# Fitting a minibinder to a ubiquinone biosynthesis O-methyltransferase

A histidine, able both to form hydrogen bonds and to offer a flat ring to its neighbors, marks this site on a bacterial ubiquinone biosynthesis O-methyltransferase. All structures here are computed, and effects on binding are inferred from those models rather than measured.

Target sequence: MQPCPLCQHLHADKFHQDKHRRYYRCQHCYLIYVDEADRFDAKAEKAHYDCHKNNLEDEGYRTFLSRFSEPLLLRVGETPQQGLDFGCGPGPLLAHMMRDAGHHIELYDIYYAPDKSVLNTQYDFVSCTEAIEHFYQPQNELELLLGLVKPGGWLGIMTKLARDESAFATWHYKNDLTHVIFFSKETFEFIATRYQLELQFVGNDVILLRKTQ

Starting 75-residue binder: DDDDDDDEEEDMEEMMYKLKRMQRALRSGKPISDEAFELFAIEFASFLEDHPGINSEEYRAYFKEILPLFMKQQQ

In silico complex, binder last:
């Protein structure tokens, strides 16, 4: 049995199995993760990512992103600040929305904006929307994200939160086979405690973490 | 349970958004790989299997248009 990819704990429950994949739930941090043998090929993952992360001038997608940008920008404030959109995709609508609010936004995406020089500094805030569920090494990626945030700054994450097994069994979010990990409220509470962060949930898919030191 | 109705409604909205996005991408001529389309088709089939009690006519109508657009792209 593979260790938890977030906390390295060795014990997990068999959480669920559908006709495509097996899912485990860490007994320590409650991360739900897909069995390594059942994960979809990395090449196909990129092709699927291209379909999902298209930046379109789309009222529905703008409305969706507003559920994230509004609470984040409320915490950041009106004074122009420096932000990073991590995992921005091919046409970064979120970054445009935050620039319209008066902030300077750098972009990073392993495929579409791969200039790692933007990762050599810290930001007043970092956004990570529709990306964390694709992290194969979530411990490393989370520590990278937190390292990009200045003391007193914010990390905003948008991802749907897993509930119990009965809700998970028919939850469409698991049917995207490129989603390899699923976060619960308990998992973010673990993260907040482990990294000494302030934690706020907004709705069912927005997580705001403040770096206190 | 009370939460089951809210979850199903969210899933329906998400799937409709993905159907509309795939249709727009194909109509705009953006190349969609065989692998990406296979993943999309699996996701749609799983949605229908997980929600057998919903009215799926509109969802199926979108997919019925999407498939020929993808096949035409292969020419």
């Amino acid at each position: 049995m593979q260790p938890c990819p977030l906390c390295q704990h060795l014990h997990a429950d068999k959480f669920h199995q559908d006709k495509h994949r097996r899912y485990y739930r860490c007994q320590h941090c409650y991360l739900i993760y897909v069995d390594e043998a059942d994960r979809f090929d990395a090449k196909a993952e990129k092709a699927h990512y291209d379909c999902h992360k298209n930046n379109l001038e789309d009222e529905g997608y703008r409305t969706f992103l507003s559920r994230f940008s509004e609470p984040l920008l409320l915490r950041v404030g009106e004074t122009p600040q420096q932000g990073l959109d991590f995992g921005c995709g091919p046409g970064p609508l979120l970054a445009h929305m935050m620039r319209d609010a008066g902030h300077h936004i750098e972009l990073y995406d392993i495929y579409y904006a791969p200039d790692k020089s933007v990762l050599n500094t810290q930001y007043d805030f970092v956004s990570c929307t529709e990306a964390i569920e694709h992290f194969y090494q979530p411990q490393n990626e989370l520590e990278l994200l937190l390292g990009l945030v200045k003391p007193g700054g914010w990390l905003g994450i948008m991802t749907k939160l897993a509930r119990d097994e009965s809700a998970f069994a028919t939850w469409h979010y698991k049917n995207d086979l490129t989603h390899v990990i699923f976060f619960s409220k308990e998992t973010f509470e673990f993260i907040a405690t482990r990294y000494q962060l302030e934690l706020q949930f907004v709705g069912n898919d927005v997580i705001l973490l403040r770096k206190t030191q | 349970d009370d939460d089951d109705d809210d979850d199903e409604e969210e899933d329906m909205e998400e799937m409709m958004y993905k159907l509309k996005r795939m249709q727009r991408a194909l109509r705009s001529g953006k190349p969609i790989s065989d692998e990406a389309f296979e993943l999309f088709a699996i996701e749609f089939a799983s949605f229908l299997e997980d929600h057998p009690g919903i009215n799926s006519e509109e969802y199926r109508a979108y997919f019925k248009e999407i498939l020929p657009l993808f096949m035409k792209q292969q020419q």

That histidine is the target's H172, and both of the binder's contacting helices reach it at the start. Mutations always refer to the binder, and each step is compared with the baseline, the best design so far.

## 1. Position 43

Changing E to D at position 43 gives a large predicted loss. E43, on helix 2, hydrogen-bonds to the target's H172 and lies against N175 and the like-charged D176. The variant has no reliable placement. Perhaps the shorter side chain keeps the repulsion while losing the reach to H172. The baseline stands.

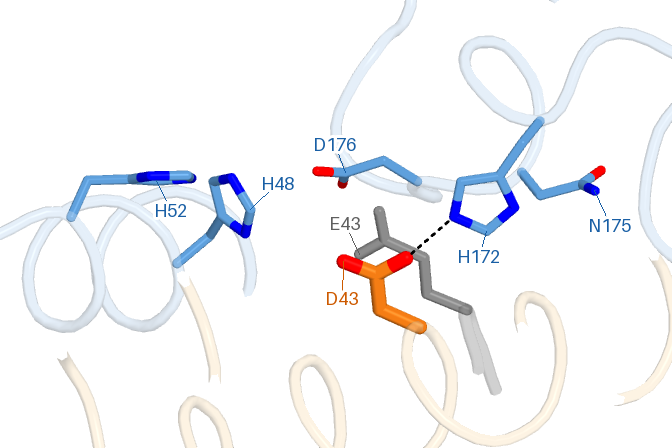
E to D at position 43 near target H172, N175 and D176, with the old side chain gray, the new one orange and target residues blue. In every panel, a dashed line is a polar contact in that particular model; the text goes by what most predictions agree on, which may be fewer bonds.

## 2. Positions 11 and 25

D to N at position 11 and A to N at position 25 bring a predicted gain. On helix 1, D11 touches the target's H172 and bonds to its backbone. N11 keeps both interactions, adds a bond to the T170 backbone and rests against W171, plausibly because an amide can donate hydrogen bonds as well as accept them. N25 grazes target C51, where alanine had no steady contact.

Elsewhere, binder E10 gains a salt bridge to target K160, while binder K18 loses its bridge to D176 and E43 lets go of H172. Credit cannot be divided between the mutations, and both enter the baseline.

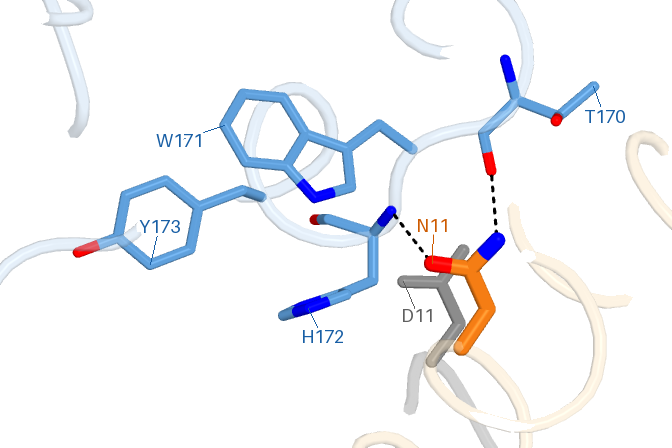
D to N at position 11 beside target T170, W171 and H172.

## 3. Positions 32 and 46

With I to V at position 32 and S to L at position 46, predicted binding is essentially unchanged. The smaller loop residue V32 retains only a light touch on target C51. On helix 2, L46 keeps serine's contact with target N175 and extends to K19 and H20. These effects may cancel, and neither mutation is kept.

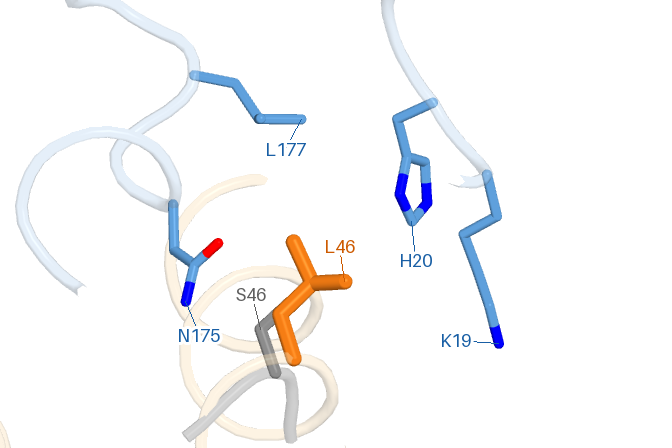
S to L at position 46 among target K19, H20, N175 and L177.

## 4. Position 43

E to A at position 43 yields a predicted gain. In this baseline, E43 lies against target N175 and D176 without bonding to H172. Alanine merely brushes N175, but it removes a negative charge from beside D176. Relief of that repulsion is a likely explanation, and it fits aspartate's poor showing. A43 is carried forward, although the binder's loop loses contacts with target D50 and C51.

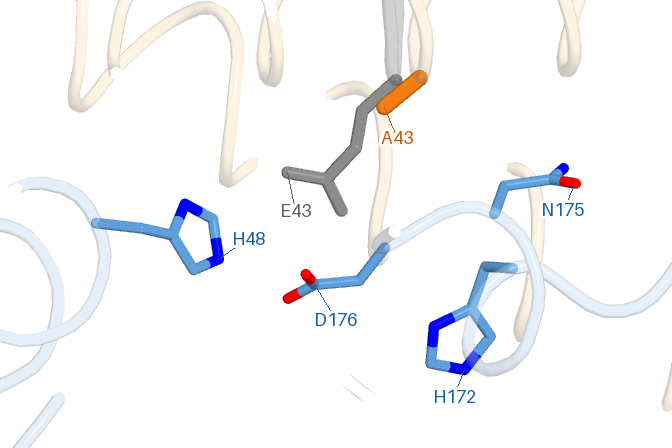
E to A at position 43 near target H172, N175 and D176.

## 5. Positions 10 and 14

A large predicted loss follows E to Q at position 10 and E to N at position 14. In the baseline, both helix 1 glutamates touch target H172, and E10 also hydrogen-bonds to it and pairs with K160. The variant cannot be placed with confidence. Removing both charges near that lysine may matter, but the mutations are not separated here. Both are discarded.

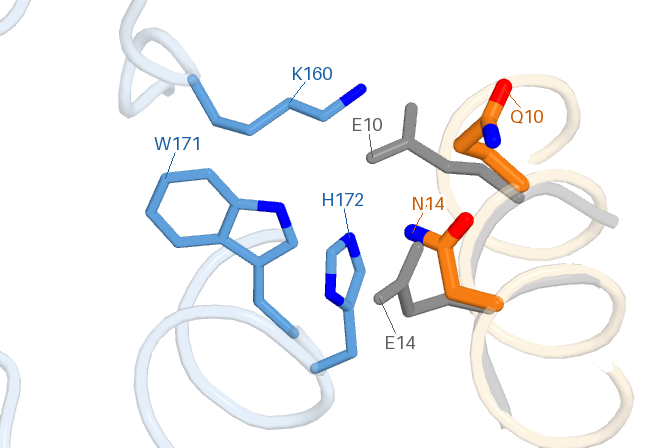
E to Q at position 10 and E to N at position 14, laid onto the earlier pose by target K160, W171 and H172.

## 6. Positions 10 and 35

E to S at position 10 with E to D at position 35 leaves the prediction level. S10 gives up the contacts with target K160 and H172. On helix 2, D35 still meets target A44 but loses the salt bridge to K43, while binder D50 gains one to K174. E10 therefore looks dispensable here, which shifts suspicion for step 5 toward position 14. The baseline is unchanged.

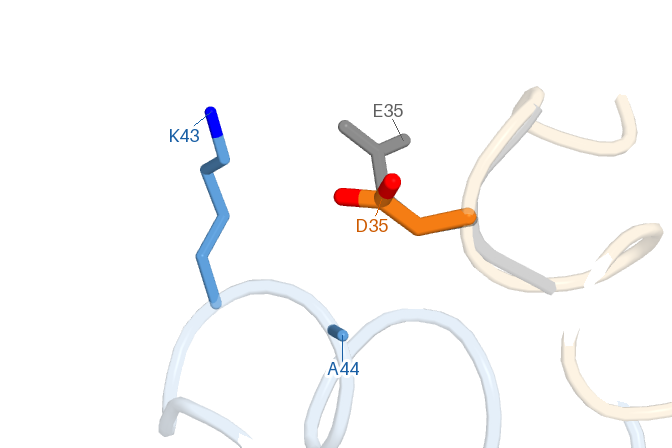
E to D at position 35 beside target K43 and A44.

## 7. Position 14

Alone, E to A at position 14 causes a large predicted loss. E14 rests against target H172, and without it the model finds no dependable binding arrangement. This baseline may need the long side chain to support the histidine, though that contact hardly explains so large an effect. E14 stays.

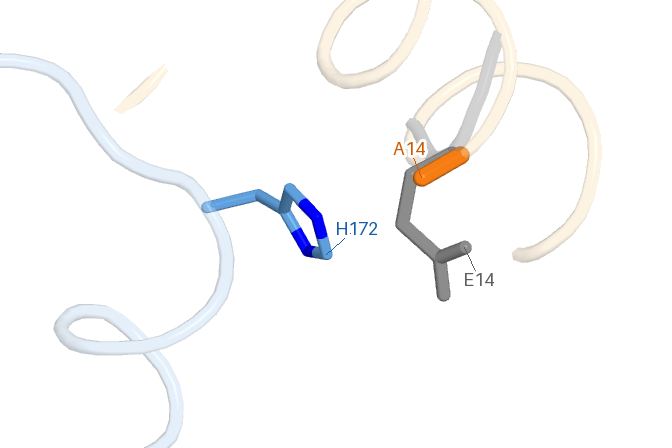
E to A at position 14, laid onto the earlier pose next to target H172.

## 8. Position 11

For N to L at position 11, the result is a large predicted loss. Leucine is similar in size to asparagine, but its side chain cannot hydrogen-bond to the target backbone at T170 and H172. No credible complex emerges, suggesting that polarity matters here despite the neighboring W171. The baseline keeps N11.

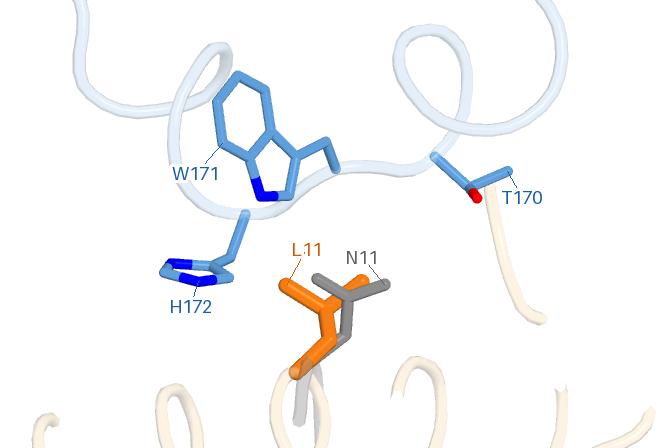
N to L at position 11, laid onto the earlier pose by target T170, W171 and H172.

## 9. Positions 17 and 36

Y to E at position 17 and A to R at position 36 produce a large predicted loss. Y17 on helix 1 hydrogen-bonds to target D58, which glutamate could repel. A36 on helix 2 sits against target A47, where arginine may be too bulky. The variant's placement is uncertain, so either could be responsible, and neither is retained.

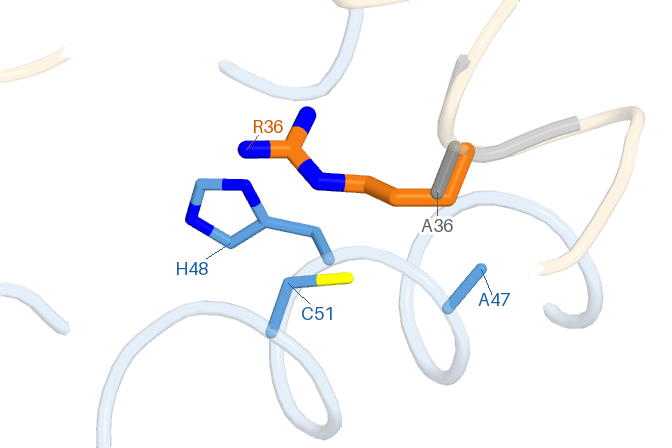
A to R at position 36 near target A47, H48 and C51.

## 10. Positions 7, 30 and 50

Combining D to E at position 7, K to S at position 30 and D to L at position 50 ends in a large predicted loss. Binder D7 pairs with target R163, K30 skims N54 and N55, and binder D50 touches T170 and hydrogen-bonds to N175. Leucine cannot make that bond, but with no trustworthy pose the cause remains open. All three are dropped.

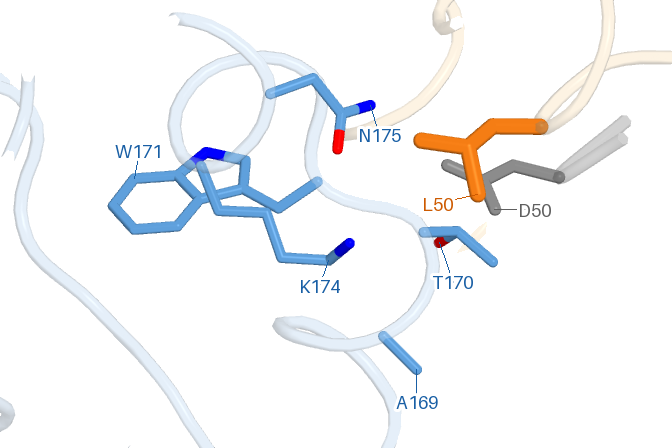
D to L at position 50 near target T170, K174 and N175.

## 11. Position 49

E to A at position 49 leads to a large predicted loss. E49 forms a salt bridge with target K19, and the alanine variant has no convincing pose. That charge pair may secure the end of helix 2, so the evidence favors an acid here. E49 remains in the baseline.

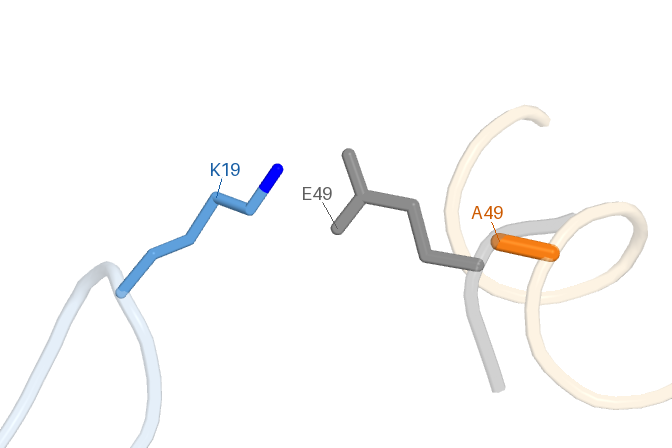
E to A at position 49 opposite target K19.

## 12. Position 3

D to Q at position 3 registers a predicted gain. Near the start of helix 1, D3 now hardly reaches target R163, whereas the longer glutamine lies against it. Binder E10 trades its K160 bridge for a hydrogen bond to W171, binder D50 pairs with K174, and binder H51 meets T170. Reach may count for more than charge at position 3, although those distant shifts could contribute. Q3 joins the baseline.

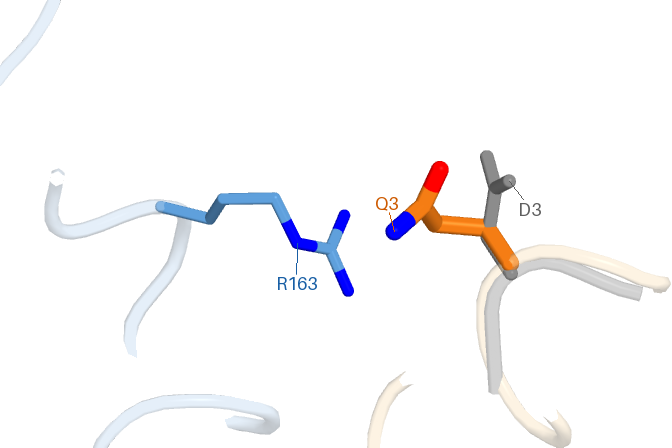
D to Q at position 3 beside target R163.

## 13. Positions 4, 15 and 18

D to A at position 4, M to A at position 15 and K to D at position 18 add up to a predicted gain. Position 4 loses a faint contact with target R163. Neither M15 nor K18 has a steady partner in the baseline, but A15 nestles against target H172 and D18 hydrogen-bonds to it. Binder E10 leaves W171 and H172 for K160, which E14 also engages.

Shorter side chains may let helix 1 settle around the histidine, though no mutation is isolated. All three are carried forward.

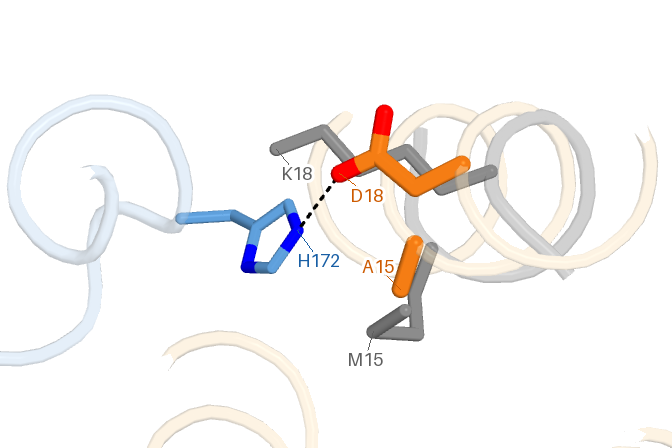
K to D at position 18 and M to A at position 15 around target H172.

## 14. Positions 9 and 38

E to K at position 9 and E to A at position 38 make no appreciable predicted difference. These positions, on helices 1 and 2 respectively, have no steady target contact before or after, which probably explains the tolerance. The baseline holds.

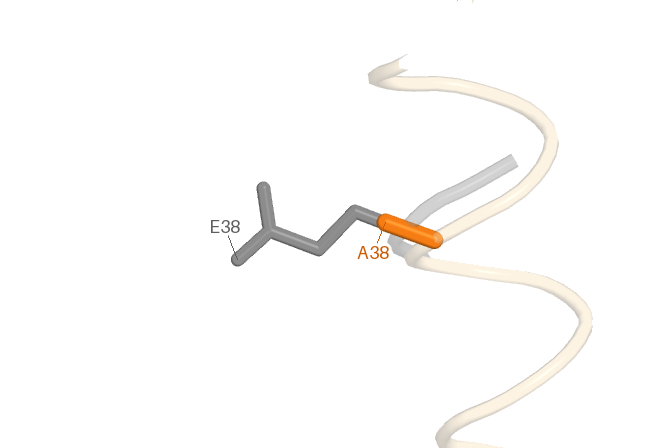
E to A at position 38, with no target residue close enough to draw.

## 15. Positions 14 and 30

The prediction stays about even after E to A at position 14 and K to H at position 30. A14 loses the salt bridge to target K160 but touches H172. In the loop, H30 exchanges lysine's bond to the target's D50 backbone for contact with K53 and N54.

Compare step 7, where A14 was very costly. A15 and D18 may now supply enough support for H172, or H30 may compensate. Neither mutation is adopted.

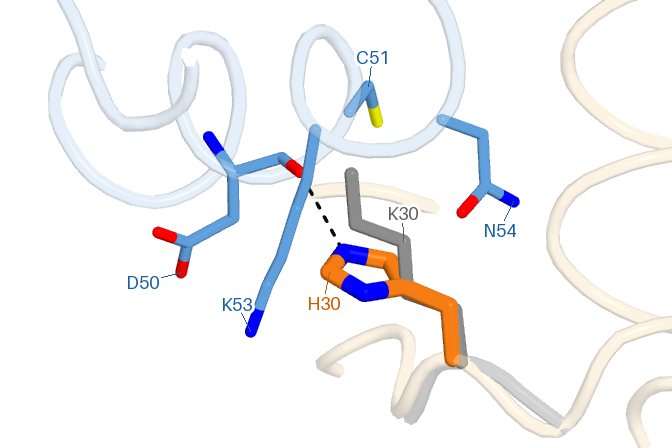
K to H at position 30 near target D50, K53 and N54.

## 16. Position 21

R to Q at position 21 is neutral in the prediction. R21 on helix 1 touches and hydrogen-bonds to target H52. Glutamine keeps the touch and bonds to the H52 backbone, suggesting that positive charge is optional. R21 stays.

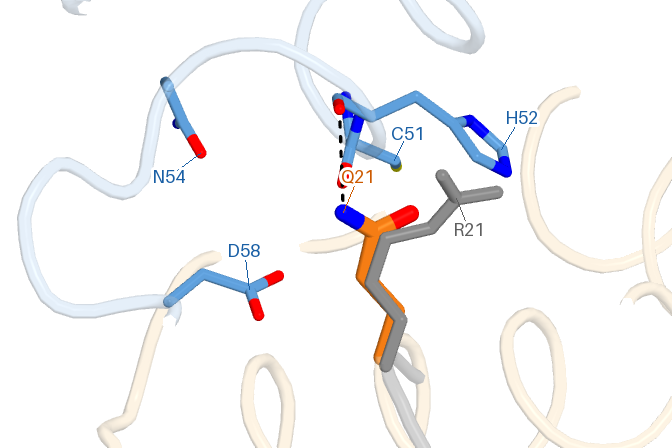
R to Q at position 21 near target C51, H52 and N54.

## What this target wants

The best design comes from step 13, with a confidently modelled interface and a large predicted gain over the start. It carries Q3, A4, N11, A15, D18, N25 and A43.

Final sequence: DDQADDDEEENMEEAMYDLKRMQRNLRSGKPISDEAFELFAIAFASFLEDHPGINSEEYRAYFKEILPLFMKQQQ

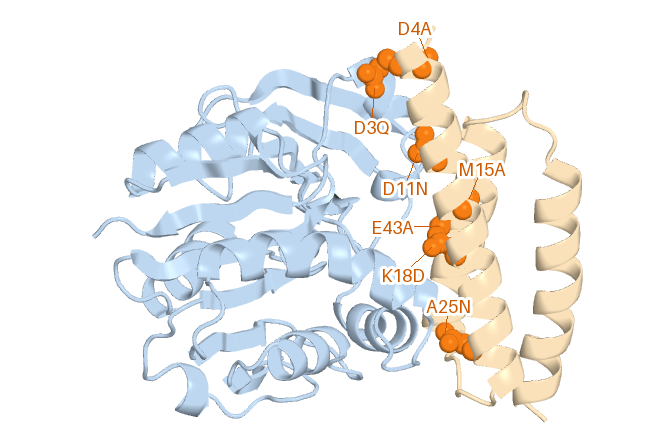
The final complex, with the target pale blue, the binder pale orange and side chains that differ from the start as orange spheres.

On helix 1, the predictions favor surrounding target H172 with an amide at 11 for backbone bonding, a small residue at 15 and a short acceptor at 18, the last two supported only as part of a group. They also favor glutamine at 3 against R163 and a long polar residue at 21 against H52. Binder D7, E10, E14 and R24 complement target R163, K160 and D58. E14 is the safer choice at its position, although its importance depends on context.

On helix 2, the predictions favor alanine at 43, near target D176, and an acid at 49, facing K19. Binder L39 and I42 provide hydrophobic contact around target L177, and binder D50 engages K174 and N175, but none of these is tested alone.

The models argue against an acid at 43, leucine at 11 and removal of the charge at 49. Acid at 17, bulk at 36 and leucine at 50 are also suspect, though each appears only alongside other mutations.